The target is UPF0102 protein ACD_44C00156G0004, from Bacteria.

Target sequence: MGKLLLFLKKKFKWDRCLSKTLITKKIKGDMAEKIAADFLKKQGLRLLQSQFRTRLGEIDLIMQDDVTLVFVEVRFRSNTTYRSPEESIDGRKQKRIIHAAYAYLSRKKLSEDTTPCRFDVLALSGSLNKPSITWIKDAFD

Starting binder sequence: MREEDYARMVELLGPELAEKYRRMLEAAAASGGIYDYSAFTREEKRALHRAFRRNPRLLRRAAQ

Predicted structure:
Amino acid sequence: MGKLLLFLKKKFKWDRCLSKTLITKKIKGDMAEKIAADFLKKQGLRLLQSQFRTRLGEIDLIMQDDVTLVFVEVRFRSNTTYRSPEESIDGRKQKRIIHAAYAYLSRKKLSEDTTPCRFDVLALSGSLNKPSITWIKDAFD
Amino acid sequence: MREEDYARMVELLGPELAEKYRRMLEAAAASGGIYDYSAFTREEKRALHRAFRRNPRLLRRAAQ
């Protein structure tokens, strides 16, 4: 009883610590996404869907800008490091976002040939209480 | 932008793309953080991304 219970308490404490770290990253990601969505709404875009996921890729926000579908990647970083907007998205991440965009069009029965689309990045930096926002329009295709 | 940084951008991107990128940076400064790449072709965006991977510090300095 004592030895087994002590082992379980140690294991449970370690698992709770890992879970707390993962929950914190999830919460910060969700906060950044909400800030980004609210910013883009104030710019006149309409939110269609958030956190659209497929097996091979995901899209943080899907917005409507007039006739154009806008697939948005939201990034958050501390303000202790480099700030080039283009360096936040590598080619593998871009391919995953593009794949998910095709899946979204297919589910909505929209043709990529007749549906204006673009891919934006919204980079938040600093604290989530008062983030610096950089909007990179048409960042990749 | 400093003359030496622009010369490095021309070396990495070519004169036409370097000037186009410089104009976009000037517009981004005036707008307070909107970087609009809609005037760039797919190949130009690929060239920019490739240059950023190879020289991230130089392109950041040029943007200042």

All structures and outcomes here come from computational prediction, and none has been measured in an experiment.

The first mutant is K45R, and the modelled interface deteriorates sharply. In the starting design, the initial baseline, K45 reaches from the binder's third helix to an acidic target loop, forming salt bridges with D138 and D141 and a hydrogen bond to the D138 backbone. With arginine, the complex can no longer be modelled reliably. Since the charge is preserved, the likely difficulty is fit: a broad, flat guanidinium group may not suit a site that accommodates lysine's compact ammonium group.

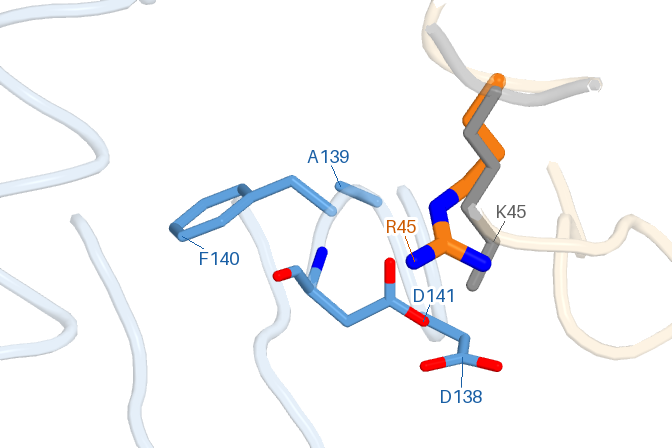
K45R overlaid on the baseline pose near target D138, A139, F140 and D141, with the old side chain in gray, the new one in orange and target residues in blue. Here and below, any dashes link polar atoms that lie close in one sampled model; the discussion ignores those that don't recur across predictions.

P56K ranks far worse than the baseline. P56, in the binder's fourth helix, only grazes target E87, and although a lysine might seem a good partner for that glutamate, the mutant has no dependable placement on the target. So faint a contact hardly explains the result. Proline's rigid backbone may instead help to position the helix.

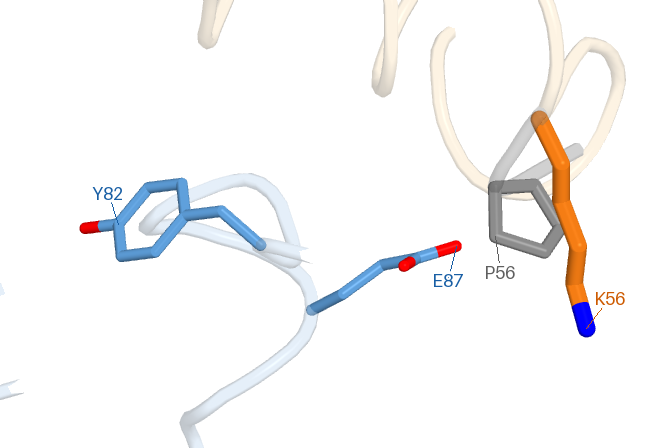
P56K beside target Y82 and E87.

With I34N, the design underperforms in silico. I34 belongs to the short binder strand that pairs with a target strand, and its side chain rests against target W135 and K137. Asparagine keeps the W135 contact but loses K137. It may be too short to cover this surface well, and it is generally a poor strand former, though neither cause is established.

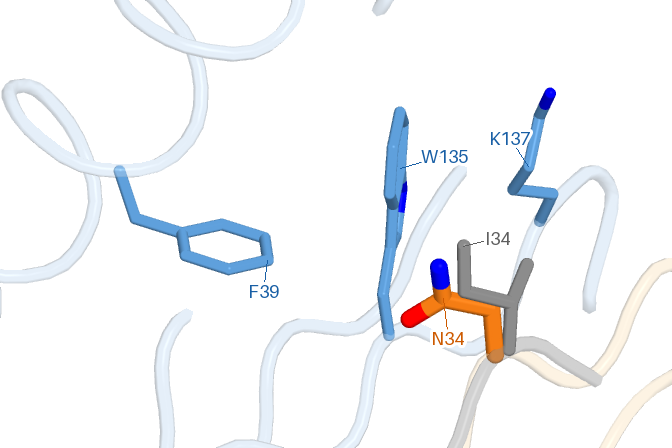
I34N with target F39, W135 and K137.

The double mutant I34M/H49L ranks much worse. Methionine replaces the branched side chain lying on target W135 and K137, while leucine removes a polar ring in the third helix that lightly brushes target E86 and Q94. No trustworthy complex emerges, so there are no new contacts to examine, and the damage cannot be assigned to either mutation.

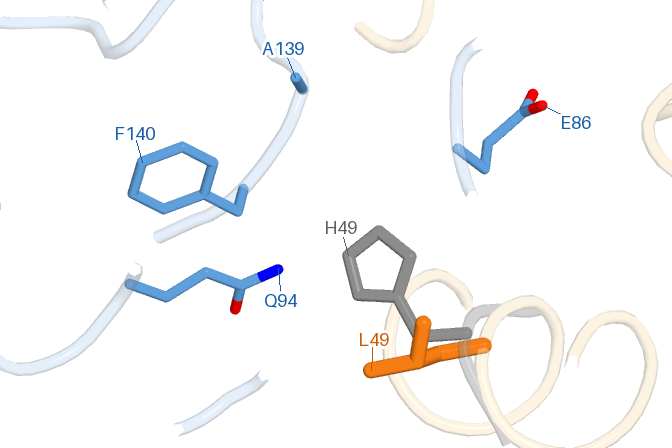
H49L overlaid on the baseline pose near target E86, Q94, A139 and F140.

D36S leaves the ranking essentially unchanged. D36, on the binder strand, lies against target K137, whereas the smaller serine makes only a glancing contact. Meanwhile, binder Y37 gains a contact with target D138. A negative charge at position 36 appears dispensable in this setting, despite the neighboring lysine. The starting design remains the baseline.

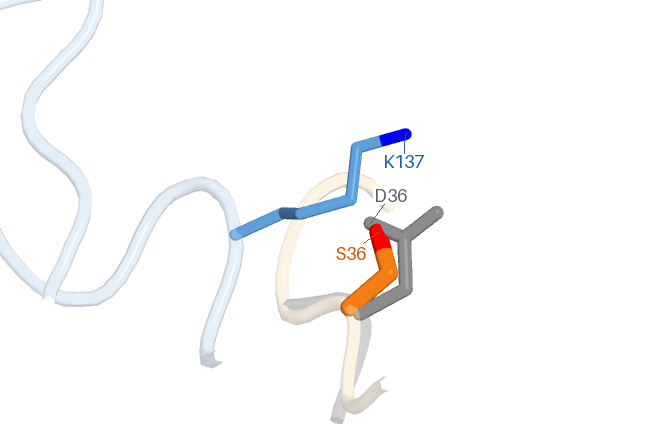
D36S next to target K137.

Y35W performs on a par with the baseline. In the middle of the binder strand, Y35 nestles against target P85, T134 and I136, while its backbone forms hydrogen bonds with target W135 and K137. Tryptophan preserves all of these. This largely nonpolar patch seems to accept either aromatic ring, and strand pairing through the backbone does not require one particular side chain.

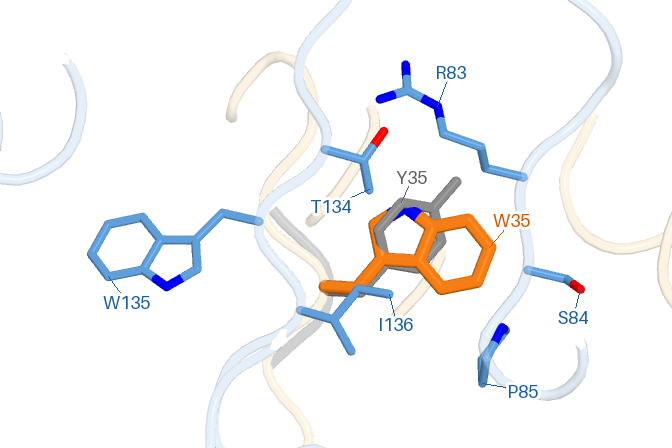
Y35W among target P85, T134, W135 and I136.

For Y37R, the modelled interface neither improves nor deteriorates appreciably. Y37, in the loop after the binder strand, forms a hydrogen bond with target E86 and lies against both E86 and I136. Arginine makes a salt bridge with E86, retaining the I136 contact and the backbone hydrogen bond to target K137. Elsewhere, binder Y21 and L59 gain hydrogen bonds with target S84, and binder S38 meets target D138. The additions bring no net benefit, perhaps because tyrosine already supplies both a polar tip and a nonpolar body.

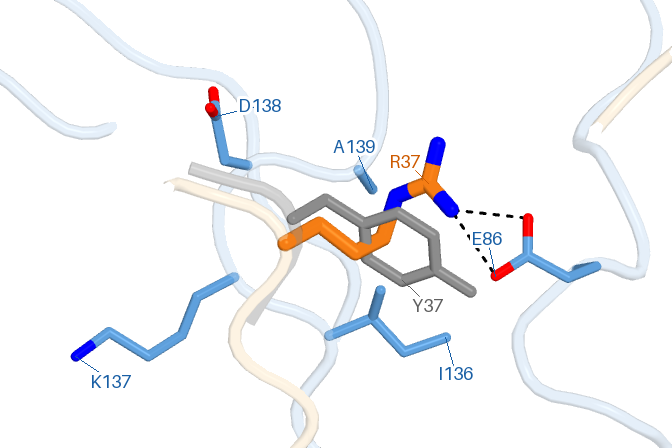
Y37R with target E86, I136, K137 and D138.

S38G/R60M also ranks about level. At binder loop position 38, glycine skims target K137 and D138 just as serine does. In the fourth helix, R60 has no persistent partner on the target, and methionine makes only a faint contact with target Y82. Neither original side chain appears to contribute much in this baseline.

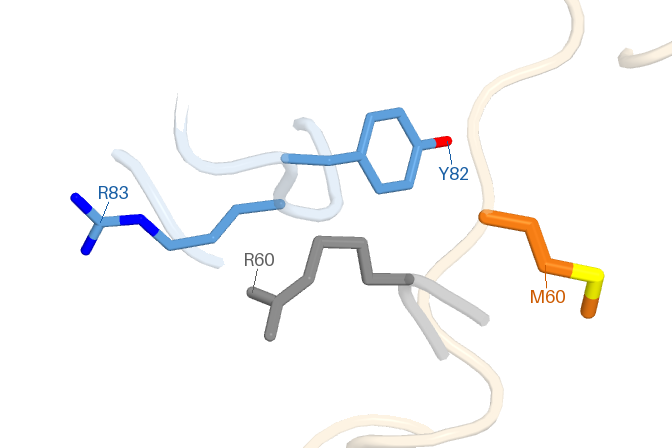
R60M near target Y82 and R83.

F52L makes no real difference in silico. F52, in the binder's third helix, leans on target E86, and leucine has no lasting contact with the target at all. The phenylalanine contact therefore seems to be worth little, as might be expected of a nonpolar ring beside a charged carboxylate.

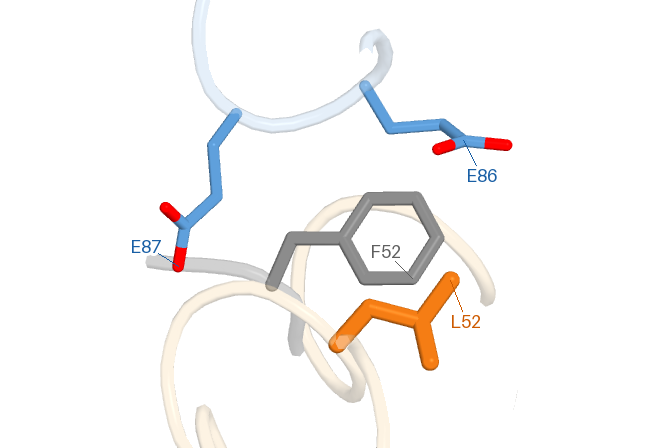
F52L beside target E86 and E87.

Y21K/D36Y underperforms by a wide margin. Y21, in the binder's second helix, sits at the edge of contact with target E86, and D36 rests on target K137. The mutant yields no reliable model of the complex. A bulky ring might disturb the paired strand, or removing Y21 might unsettle the binder's helices, but the two effects cannot be separated.

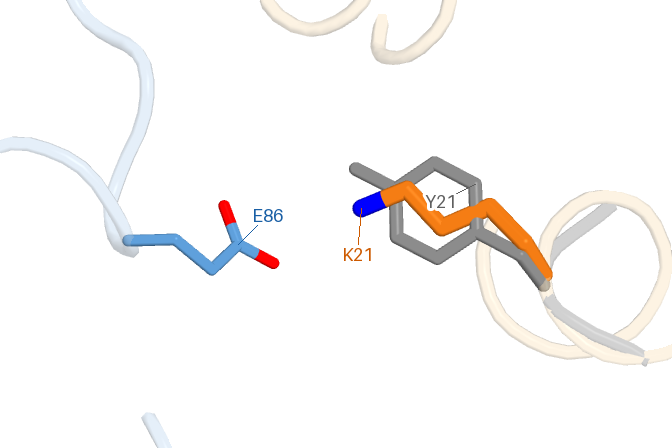
Y21K overlaid on the baseline pose near target E86.

Under K45N, the modelled interface deteriorates severely. Asparagine is shorter than lysine and uncharged, so it cannot reproduce the salt bridges to target D138 and D141, and the prediction finds no convincing binding arrangement. Taken with K45R, this suggests that the acidic loop needs lysine's combination of charge, reach and shape.

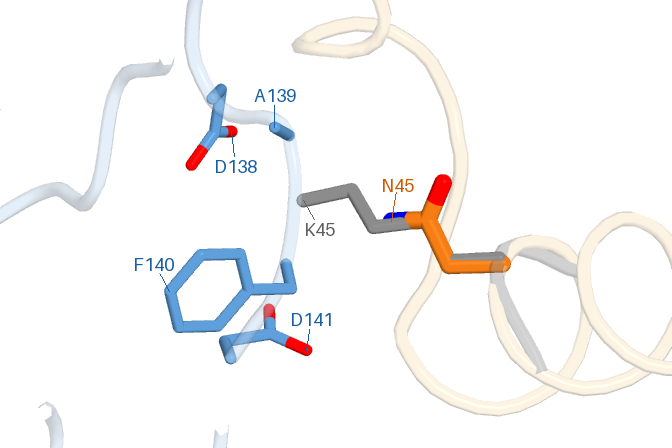
K45N overlaid on the baseline pose near target D138, A139, F140 and D141.

M24K ranks worse. M24, in the binder's second helix, makes no sustained target contact, while the new lysine forms a salt bridge with target E86. The contacts alone would suggest a gain. Methionine may help hold the binder's helices together, in which case a charge here could cost more in folding than it returns at the interface.

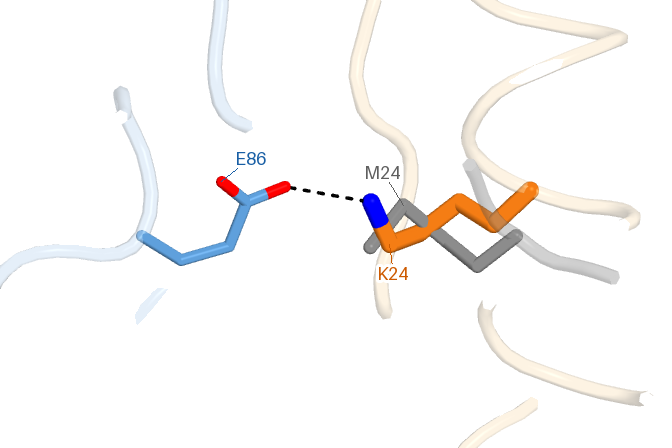
M24K with target E86.

F52N outperforms the baseline in silico. Asparagine lies against target E86, as phenylalanine does, and the new contacts appear at the binder's C-terminus, where the A63 backbone forms a hydrogen bond with target Y82 and Q64 settles against the same tyrosine. A small polar amide plausibly suits the acidic surroundings and lets the last helix approach the target. Leucine gives no such gain, so merely removing the ring seems insufficient. F52N is carried forward as the new baseline.

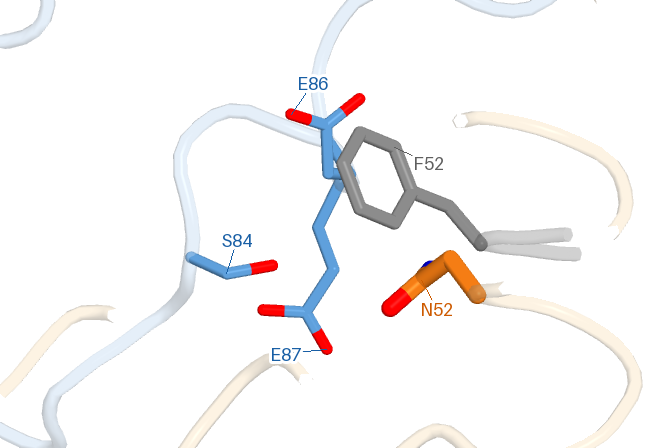
F52N with target S84, E86 and E87.

Adding L58V makes the design rank worse. Neither leucine nor valine at this fourth-helix position holds a contact with the target, and a new contact between binder H49 and target E86 does not account for the decline. Valine branches close to the backbone and is less comfortable in helices, so the cost may lie within the binder.

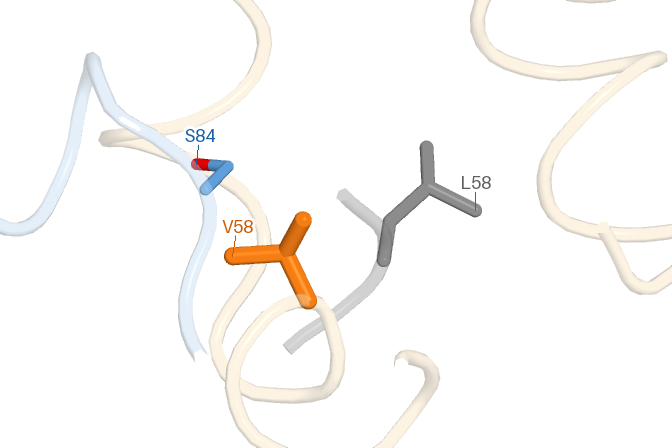
L58V near target S84, with the baseline binder overlaid on the mutant's pose.

I34L/K45F ranks far below the baseline, and no credible complex is predicted. Leucine alters the side chain covering target W135 and K137, while phenylalanine can supply neither the salt bridges to target D138 and D141 nor the hydrogen bond to the D138 backbone. The earlier mutants make the loss of K45 a likely cause, but I34L is not tested alone and may contribute.

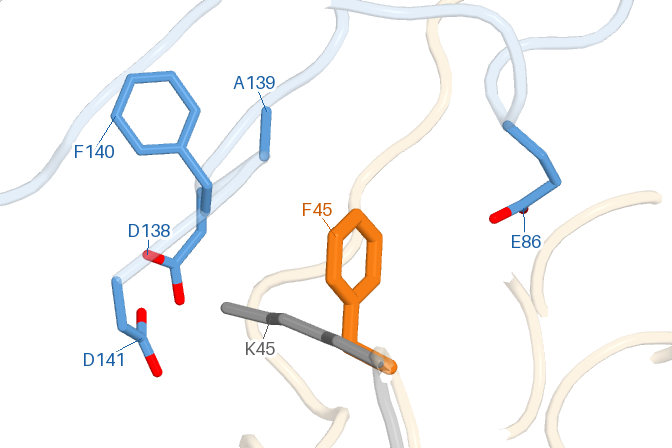
K45F overlaid on the baseline pose near target E86, D138, F140 and D141.

With D36S/R60Y, the modelled interface deteriorates. Serine again loosens the contact with target K137. In this baseline, binder R60 lies against target Y82 and forms a salt bridge with target E87; tyrosine touches Y82 and R83 but gives up the charge pair. Binder L59 gains a contact with target E86, and binder A63 loses its packing against Y82. Because D36S alone is neutral in the starting design, R60Y is the likelier cause, although the background now differs.

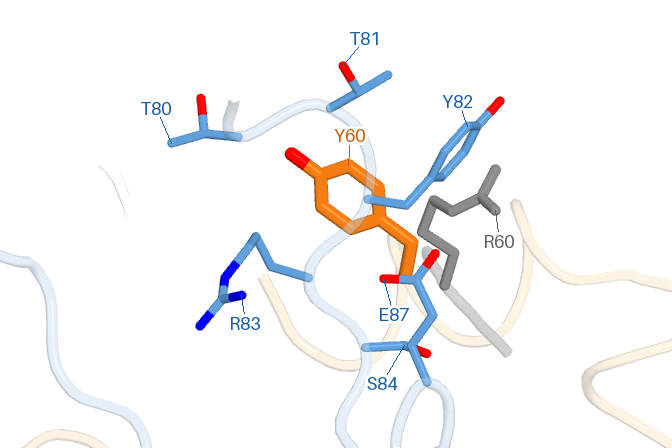
R60Y among target Y82, R83, S84 and E87.

I34Q/N55H ranks better. Glutamine keeps the contact with target W135 and drops the one with K137, while loop position 55 stays clear of the target with either residue. Binder L25 now meets target P85, and binder Y37 reaches target I89 and A139, though binder R60 and A63 lose contacts with target Y82.

Asparagine at position 34 makes the same contact as glutamine yet ranks worse, so the loss of K137 cannot by itself decide the outcome. Glutamine's extra length may help, but so may H55, and neither mutation is isolated. Both join F52N in the baseline.

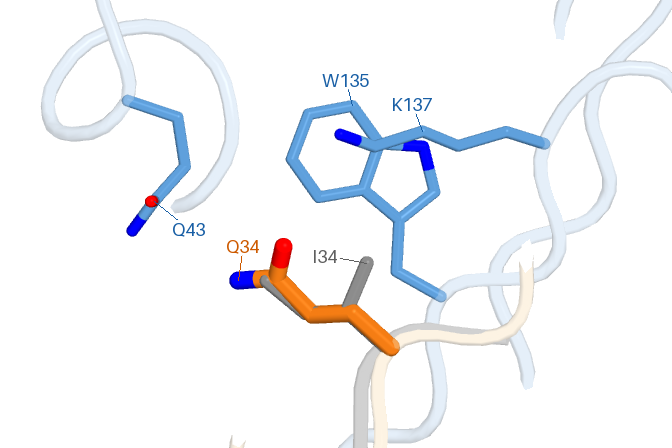
I34Q with target Q43, W135 and K137.

With Y21R, the modelled interface improves. Tyrosine only brushes target P85 and E86, whereas arginine forms a salt bridge with E86. Binder N52 gains a contact with target E87, L59 with target E86 and R60 with target Y82. In exchange, binder Y37 withdraws from target I89 and A139, and binder H49 loses a hydrogen bond to E86.

Position 21 seems well placed to deliver a charge to this glutamate. The earlier lysine here comes with D36Y on a different baseline, so it does not show whether arginine specifically is needed. Y21R is retained.

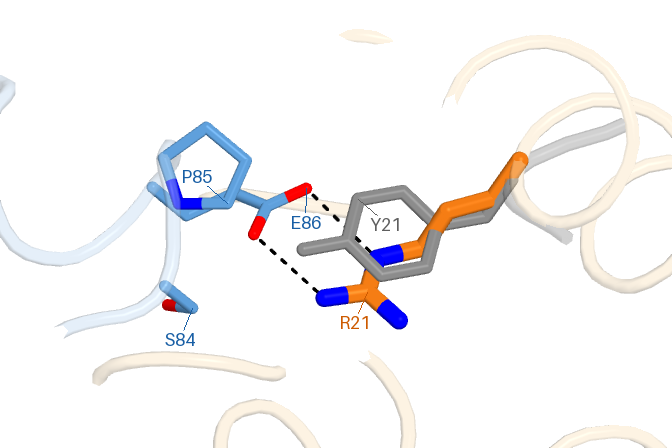
Y21R with target S84, P85 and E86.

The best design overall carries Y21R/I34Q/F52N/N55H. It ranks far better than the starting design, and its interface is predicted with confidence.

Final binder sequence: MREEDYARMVELLGPELAEKRRRMLEAAAASGGQYDYSAFTREEKRALHRANRRHPRLLRRAAQ

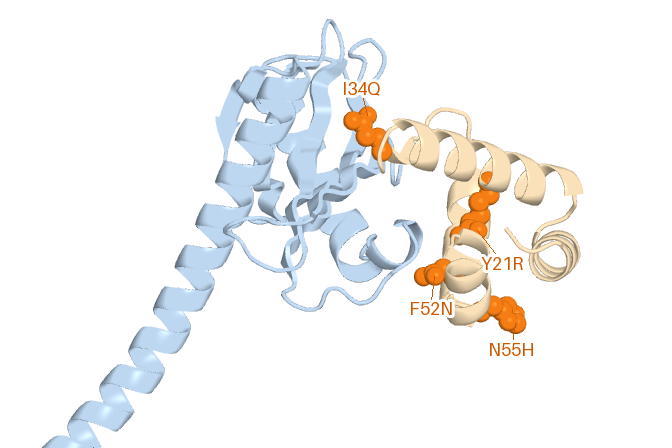
The whole final complex, with the target in pale blue, the binder in pale orange and the side chains that differ from the start as orange spheres.

Against this target, the predictions favor a binder that pairs a short strand with the target's own and places a lysine at the adjacent acidic loop. Binder positions 35 and 37 supply the backbone hydrogen bonds to target W135 and K137. Position 35 suits tyrosine or tryptophan over target P85, T134 and I136, and position 37 suits a long side chain, tyrosine or arginine, that covers I136 and offers a polar tip to target E86. Glutamine at 34 lies on target W135 in the best design, in company with H55. Binder K45, paired with target D138 and D141, appears the least replaceable residue, and binder R42 and H49 add contacts along the same loop.

Around target E86 and E87, the predictions favor arginine at binder position 21, a small polar asparagine at 52 and, more tentatively, arginine at 60, with the binder's C-terminus resting on target Y82. They disfavor replacing K45, even with arginine, and introducing asparagine at 34. They also argue for keeping binder M24, P56 and L58, which have little contact with the target but may support the fold. An added salt bridge is no guarantee of stronger predicted binding: one to E86 accompanies a gain from position 21, no change from 37 and a loss from 24, so the residue given up for a charge probably matters as much as the charge itself.